Designing a nanobody against a Hymenobacter STAS/SEC14 protein

The surface this nanobody covers on its target, a STAS/SEC14 domain-containing protein from Hymenobacter, is mostly helical. A stretch rich in alanine, valine and proline runs out of a helix into a loop, and other helices add arginines to the patch.

The target sequence is: MASSSRLDIQYRPDLDVLTVRWLDALHPSLFQDDYHTILAQARTHNTTRWLIDVRRRPHPTPEMAAWAANVWLPQVVAALVPRRARLAYLISPSREEALRASPSLQNSVKAASNPNRGYDVAIFNNEGEANTWLLAE

The starting nanobody is: QVQLVESGGGLVQPRGSLRLSCAASGFTSSIYAMSWYRQAPGKEREMVSTITFLDDFSNYSDSVKGRFTISRDNAKNTVYLHMNSLKPEDTAVYYCNAYTLNGYPWGQGTQVTVSS

Folding the sequences together gives this model.
Amino acid sequence: MASSSRLDIQYRPDLDVLTVRWLDALHPSLFQDDYHTILAQARTHNTTRWLIDVRRRPHPTPEMAAWAANVWLPQVVAALVPRRARLAYLISPSREEALRASPSLQNSVKAASNPNRGYDVAIFNNEGEANTWLLAE
Amino acid sequence: QVQLVESGGGLVQPRGSLRLSCAASGFTSSIYAMSWYRQAPGKEREMVSTITFLDDFSNYSDSVKGRFTISRDNAKNTVYLHMNSLKPEDTAVYYCNAYTLNGYPWGQGTQVTVSS
């Protein structure tokens, strides 16, 4: 278990789920450090089921989002081959509304969901539904 | 547009060693990881080992842990599979696979045969 006042990471061995929750606003200089910490936990537990609670995390800058998609997520894929990671993002209502209003954000989500990238991504505003999706066979 | 060429396969005695190479060419800056897979006759292709390019993190299947080592030479865009303590069940065609932002190209494979 790797947790701080800002980032809570718990492995649920009963579910084989890695749960990551931002508890506080992300300082930009700590963005990559947070993601490296998460990756280290993923490599330790070697689980394909991830709940990523970003309800309290501010929207990343375009540069941070590109880094996460093009540098960080590929490391997750590579750590878990040949299995596919399943990433359930739990988002706030305001982020859900922003997604609906922005074709560019919708295109980014579609690109991240490309089955050729070696992972599945789904977005939820309800934690119960996110867990149901993560545990489905 | 990444092309992969495997080499170094051959016939080897049990408990012997062999080094496979996978040379990448083309748009190699897009590569973020490379893997070795193998396929024995009549069986499905299976993962052997993977190495990430950012930090050289390596992963191995249980069947090869402790016997095989993956490494790379960044300057040559080449990944190696060092195979030690070889067994007849390691006999297979070994394939290199690259993980890129634009797809997962495969090489043509190199045969490894461990005599029984």

Each round makes one or more swaps in the running best nanobody and compares the result with it. Residues are numbered sequentially along each chain, not by an antibody scheme. All structures and outcomes here come from computation, and none from experiment.

Q: The starting design has no reliably modelled position on the target. What does Asp55Gln in CDR2 do?

A: It is predicted to weaken binding, so the start remains the running best. The swap removes a negative charge, but with neither version placed reliably, contacts cannot explain the difference.

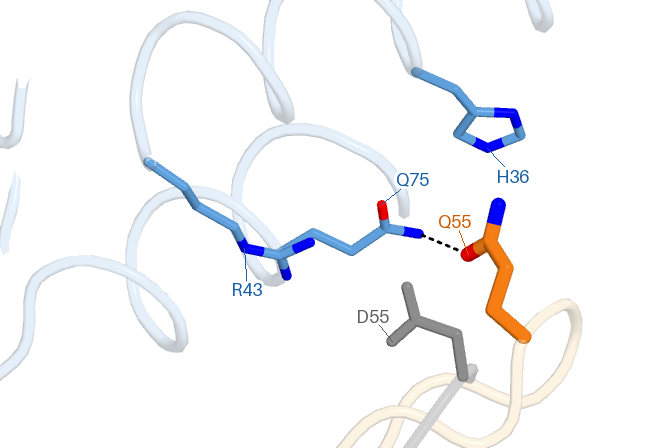
Asp55Gln, with the old side chain in gray, the new one in orange and target His36, Arg43 and Gln75 in blue. The close-ups each come from a single predicted structure, whose polar contacts are dashed; only those that persist from model to model count as bonds in the text.

Q: What about Tyr99Phe in CDR3?

A: Predicted affinity is lower, and Tyr99 stays. The ring loses its hydroxyl, but the binding mode is still uncertain, so the cause is unclear.

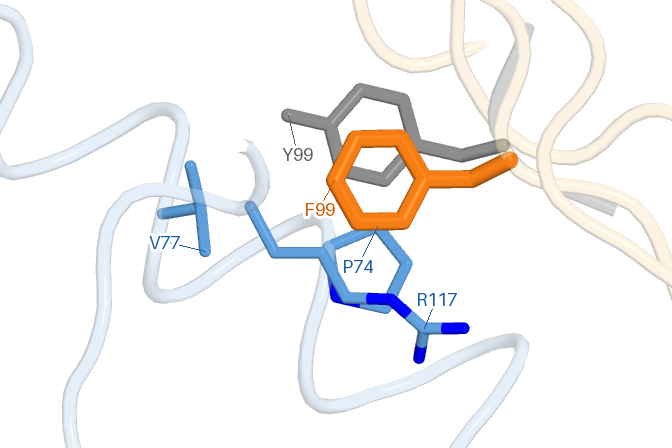
Tyr99Phe near target Pro74, Val77 and Arg117, with the old binder laid onto the new pose.

Q: How does Asn59Arg in CDR2 fare?

A: It is predicted to strengthen binding and becomes the running best. The nanobody now has a well-defined position, with Arg59 hydrogen bonding to the backbone of target Ala79 and Val81 and resting against Ala79 and Leu80. Carbonyls at the end of a helix often lack partners, and arginine's long reach and several donors probably suit them.

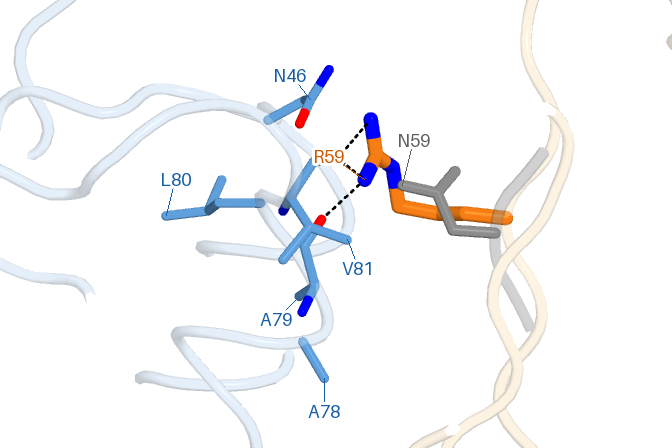
Asn59Arg beside target Ala78, Ala79, Leu80 and Val81.

Q: With Arg59 in place, what does Tyr32Lys in CDR1 change?

A: Predicted affinity is about the same, so Tyr32 is kept. Either side chain lies against target Pro74. Elsewhere, the binder's Tyr99 trades target Val81 for Pro74 and Val77, while its Met47 leaves target Pro82. These gains and losses may cancel.

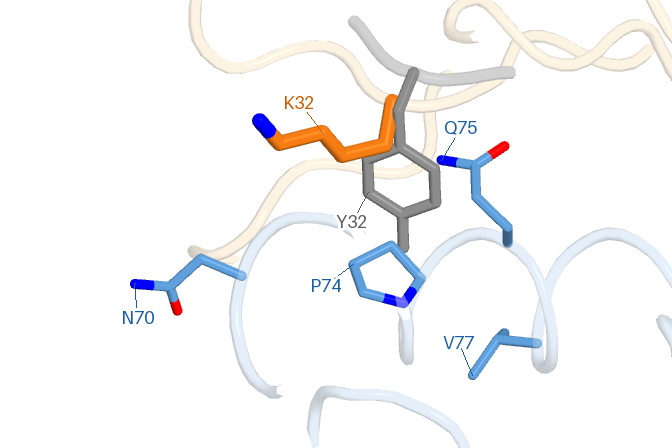
Tyr32Lys with target Asn70, Pro74, Gln75 and Val77.

Q: What happens with Phe57Met in CDR2?

A: Predicted affinity is far lower, and the swap is dropped. Phe57 lies against target Arg43, whereas the methionine variant cannot be placed with confidence. An aromatic face is a good partner for arginine's flat, charged group, and a flexible chain is probably a poor substitute.

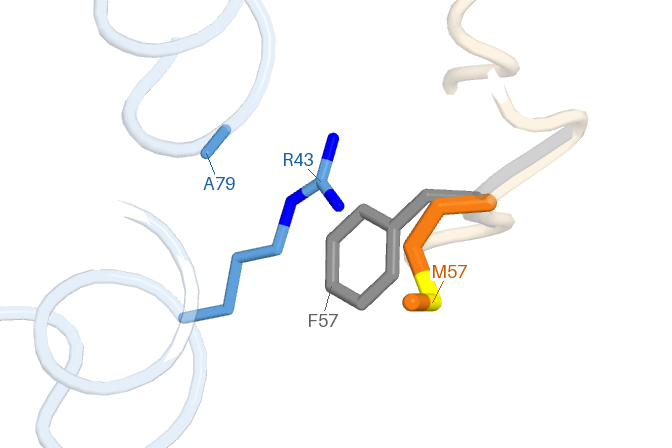
Phe57Met laid onto the earlier design's pose, near target Arg43 and Ala79.

Q: And Phe57Tyr together with Arg59Tyr?

A: The pair is predicted to weaken binding greatly and is discarded. No dependable binding mode remains. Position 57 still offers a ring for target Arg43, so losing Arg59's backbone hydrogen bonds is a plausible cause, though this round cannot separate the swaps.

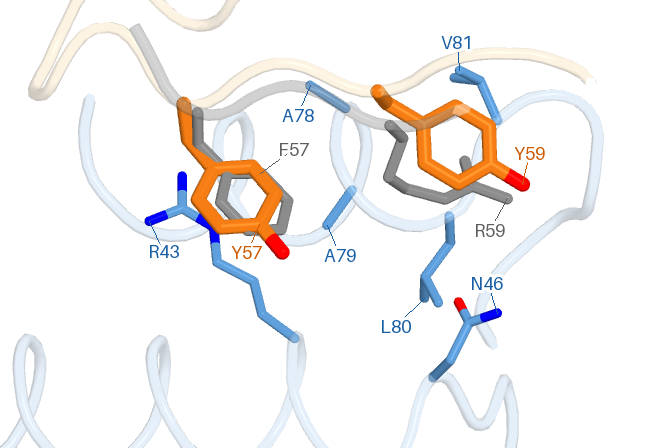
Phe57Tyr and Arg59Tyr with target Arg43, Asn46 and Ala78 through Val81.

Q: What comes of combining Asp55Leu with Tyr99Phe?

A: Predicted affinity falls sharply, and neither is kept. In the running best, Asp55 forms a salt bridge with target Arg43 and Tyr99 touches target Val81. Leucine cannot pair charges, and the variant's placement becomes uncertain, but either swap could contribute.

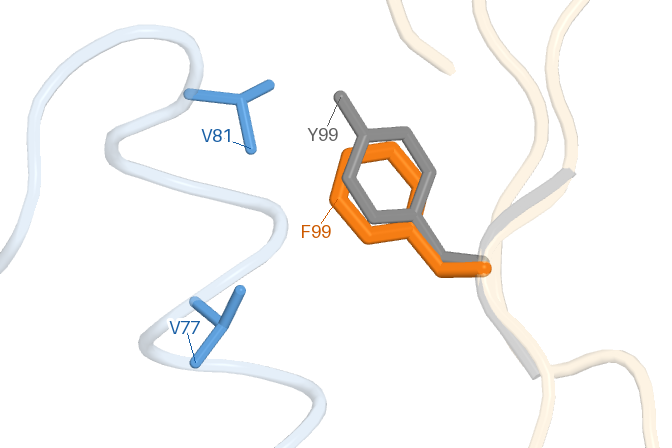
Tyr99Phe laid onto the earlier design's pose, near target Val77 and Val81.

Q: Does Leu101Val in CDR3 make a difference?

A: It is predicted to weaken binding, so Leu101 stays. Leucine only grazes target Asn70 and Pro74, yet with the shorter valine the nanobody has no clear position. Such light contacts do not readily explain the loss.

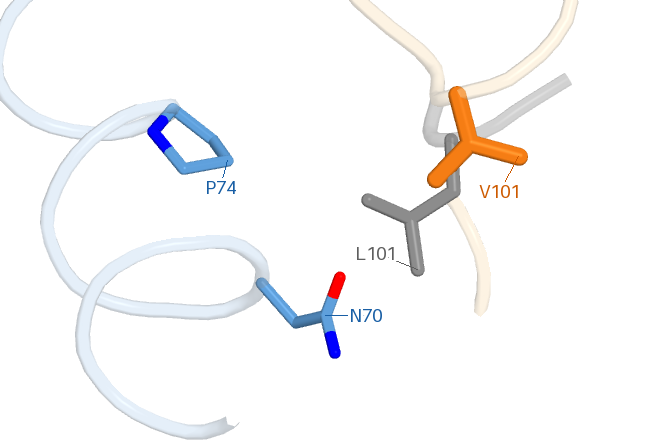
Leu101Val beside target Asn70 and Pro74.

Q: What does Thr52Lys in CDR2 do?

A: Modelled binding is much weaker, and Thr52 is retained. Threonine sits just within reach of target Arg43, Gln75 and Ala78, while the lysine variant has no trustworthy placement. A long, positive side chain may crowd this spot or repel that arginine.

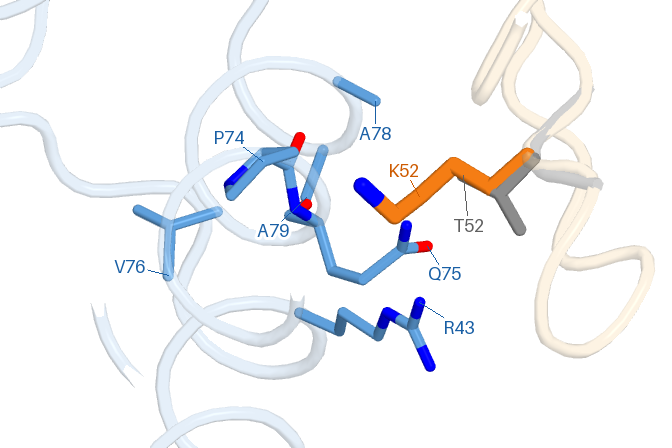
Thr52Lys laid onto the earlier design's pose, among target Arg43, Gln75, Ala78 and their neighbors.

Q: How do Leu54Met and Arg59Asn, both in CDR2, fare together?

A: Predicted affinity is lower, leaving the running best unchanged. Leu54 leans on target Gln75 before the swaps, and afterward the binding mode is unresolved. Returning to asparagine undoes the third round's swap, which may be explanation enough. Methionine's own effect is unknown.

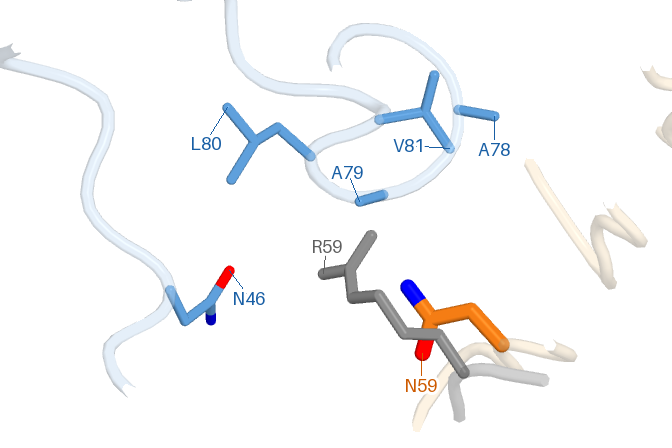
Arg59Asn with target Asn46 and Ala78 through Val81.

Q: What about Ala33Thr in CDR1 alongside Arg59Val?

A: This is predicted to weaken binding severely, and both are set aside. Ala33 only brushes target Ala78, and the variant cannot be positioned reliably. Valine's side chain cannot replace Arg59's hydrogen bonds, although threonine's extra bulk could also matter.

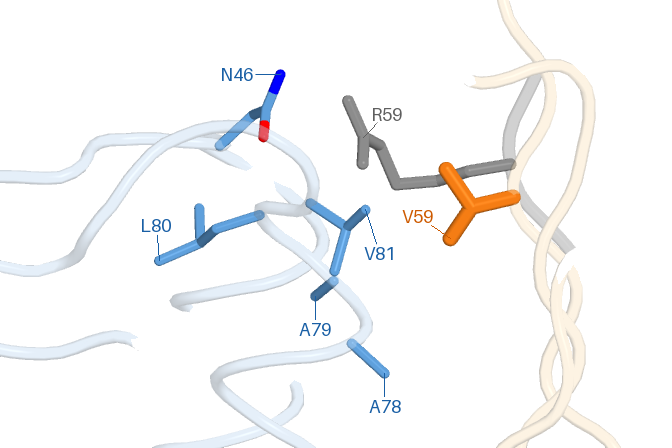
Arg59Val near target Ala78, Ala79, Leu80 and Val81.

Q: What follows from Leu54Glu plus Phe57Trp?

A: Predicted affinity is far higher, and both join the running best. Glu54 keeps leucine's contact with target Gln75 and adds Val71. Trp57 stays against target Arg43 and also reaches Ala79. The binder's Arg59 gains a hydrogen bond to the backbone of target Ala78, while its Thr50 loses target Val81. The larger ring may seat CDR2 more snugly along the helix, but the credit belongs to the pair.

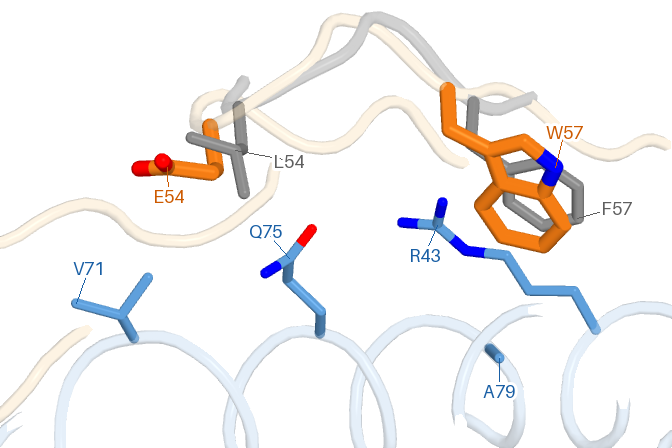
Leu54Glu and Phe57Trp with target Arg43, Val71, Gln75 and Ala79.

Q: On this background, what does Arg59Ile do?

A: It is predicted to weaken binding greatly, so Arg59 stays. The hydrogen bonds to the backbone of target Ala78, Ala79 and Val81 vanish, leaving isoleucine in faint contact with Ala79. Binder Thr50 and Tyr104 pick up target Val81 and Arg117 respectively, but this packing apparently cannot make up for those bonds.

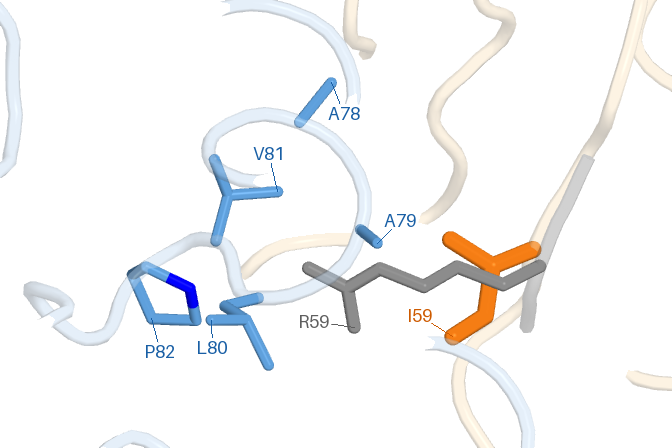
Arg59Ile beside target Ala78 through Pro82.

Q: What does Tyr32Lys do in the presence of Glu54 and Trp57?

A: This time predicted affinity is higher, and the swap is carried forward. Lys32 preserves the contact with target Pro74 and adds a hydrogen bond to the backbone of target Asn70. Binder Thr50 also meets target Ala78, and binder Tyr99 meets target Arg117. The CDR2 swaps may have shifted the nanobody enough for lysine's amine to reach a partner it misses in round four.

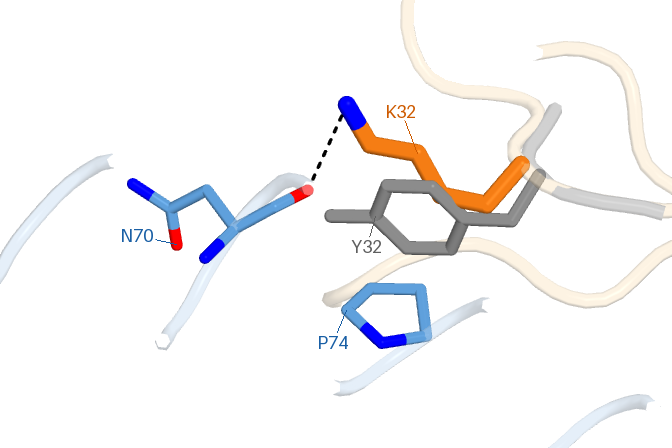
Tyr32Lys next to target Asn70 and Pro74.

Q: How do Tyr99His and Tyr104Met in CDR3 play out?

A: Together they are predicted to strengthen binding, giving a new running best. Tyr99 contacts target Pro74, Val77 and Arg117 and bonds to that arginine's backbone, whereas His99 sits against target Ala78 and Val81. Tyr104 touches target Asn116 and bonds to the Gly118 backbone, whereas Met104 rests on target Arg117.

Binder Asp55 gains a hydrogen bond to target Gln75, and binder Lys32 loses its bond to target Asn70. Smaller side chains may let CDR3 fit more comfortably, but with hydrogen bonds lost overall, the contacts do not clearly explain the gain.

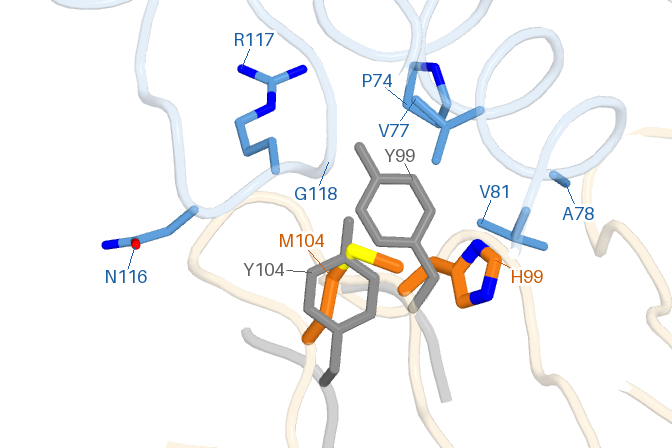
Tyr99His and Tyr104Met with target Pro74, Val77, Ala78, Val81 and Asn116 through Gly118.

Q: What is the effect of Arg59Ser with Leu101Phe?

A: Predicted affinity is much lower, and the pair is rejected. Ser59 makes no lasting contact with the target, while Phe101 touches target Asn70 as leucine does. Binder Thr52 gains a hydrogen bond to target Arg43, and binder Asp55 loses its bond to target Gln75. Losing Arg59's hold on the backbone is the likeliest cause, though the swaps are not separated.

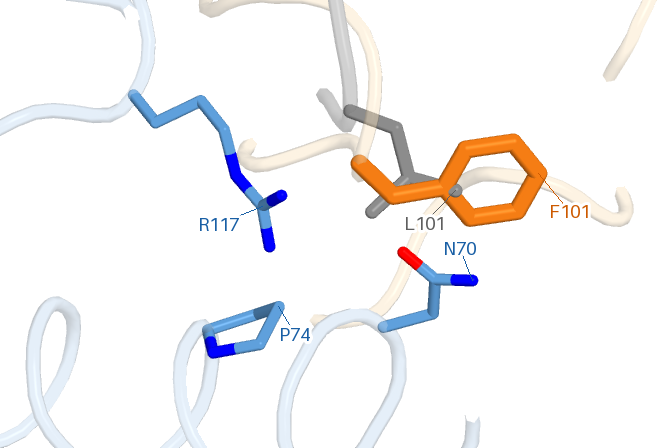
Leu101Phe near target Asn70, Pro74 and Arg117.

The best design overall comes from round fifteen and carries Tyr32Lys, Leu54Glu, Phe57Trp, Asn59Arg, Tyr99His and Tyr104Met. Its predicted affinity is far higher than the start's, and its interface is modelled with confidence.

Its sequence is: QVQLVESGGGLVQPRGSLRLSCAASGFTSSIKAMSWYRQAPGKEREMVSTITFEDDWSRYSDSVKGRFTISRDNAKNTVYLHMNSLKPEDTAVYYCNAHTLNGMPWGQGTQVTVSS

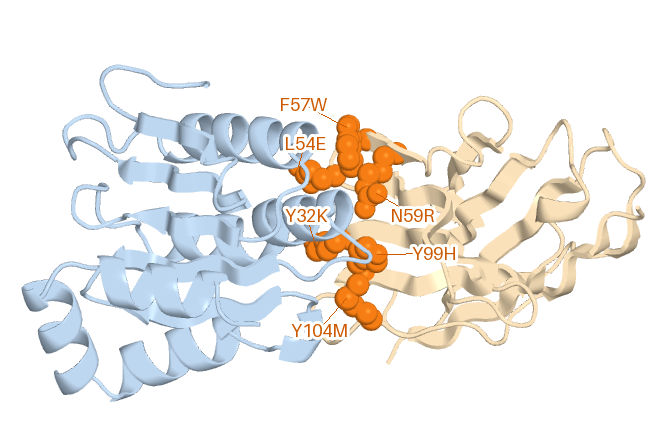
The whole final complex, with the target in pale blue, the binder in pale orange and side chains that differ from the start as orange spheres.

So what does this target want from a binder? The predictions favor an interface carried by CDR2, above all by an arginine at 59 that hydrogen bonds to the backbone of target Ala78, Ala79 and Val81. For target Arg43, they favor an aspartate at binder position 55 to pair with its charge and an aromatic ring at 57 to lie against it. Tryptophan there does best, in company with a glutamate at 54 that reaches target Val71 and Gln75.

Around that core, the predictions favor lysine at 32 against target Pro74 once those CDR2 residues are present, histidine at 99 together with methionine at 104, and leucine at 101. The framework's Tyr37 and Met47 cover target Pro82, though neither is varied. The swaps to avoid are those that replace Arg59, trade the ring at 57 for methionine, put lysine at 52 or shorten 101 to valine and, less certainly, those that remove the charge at 55.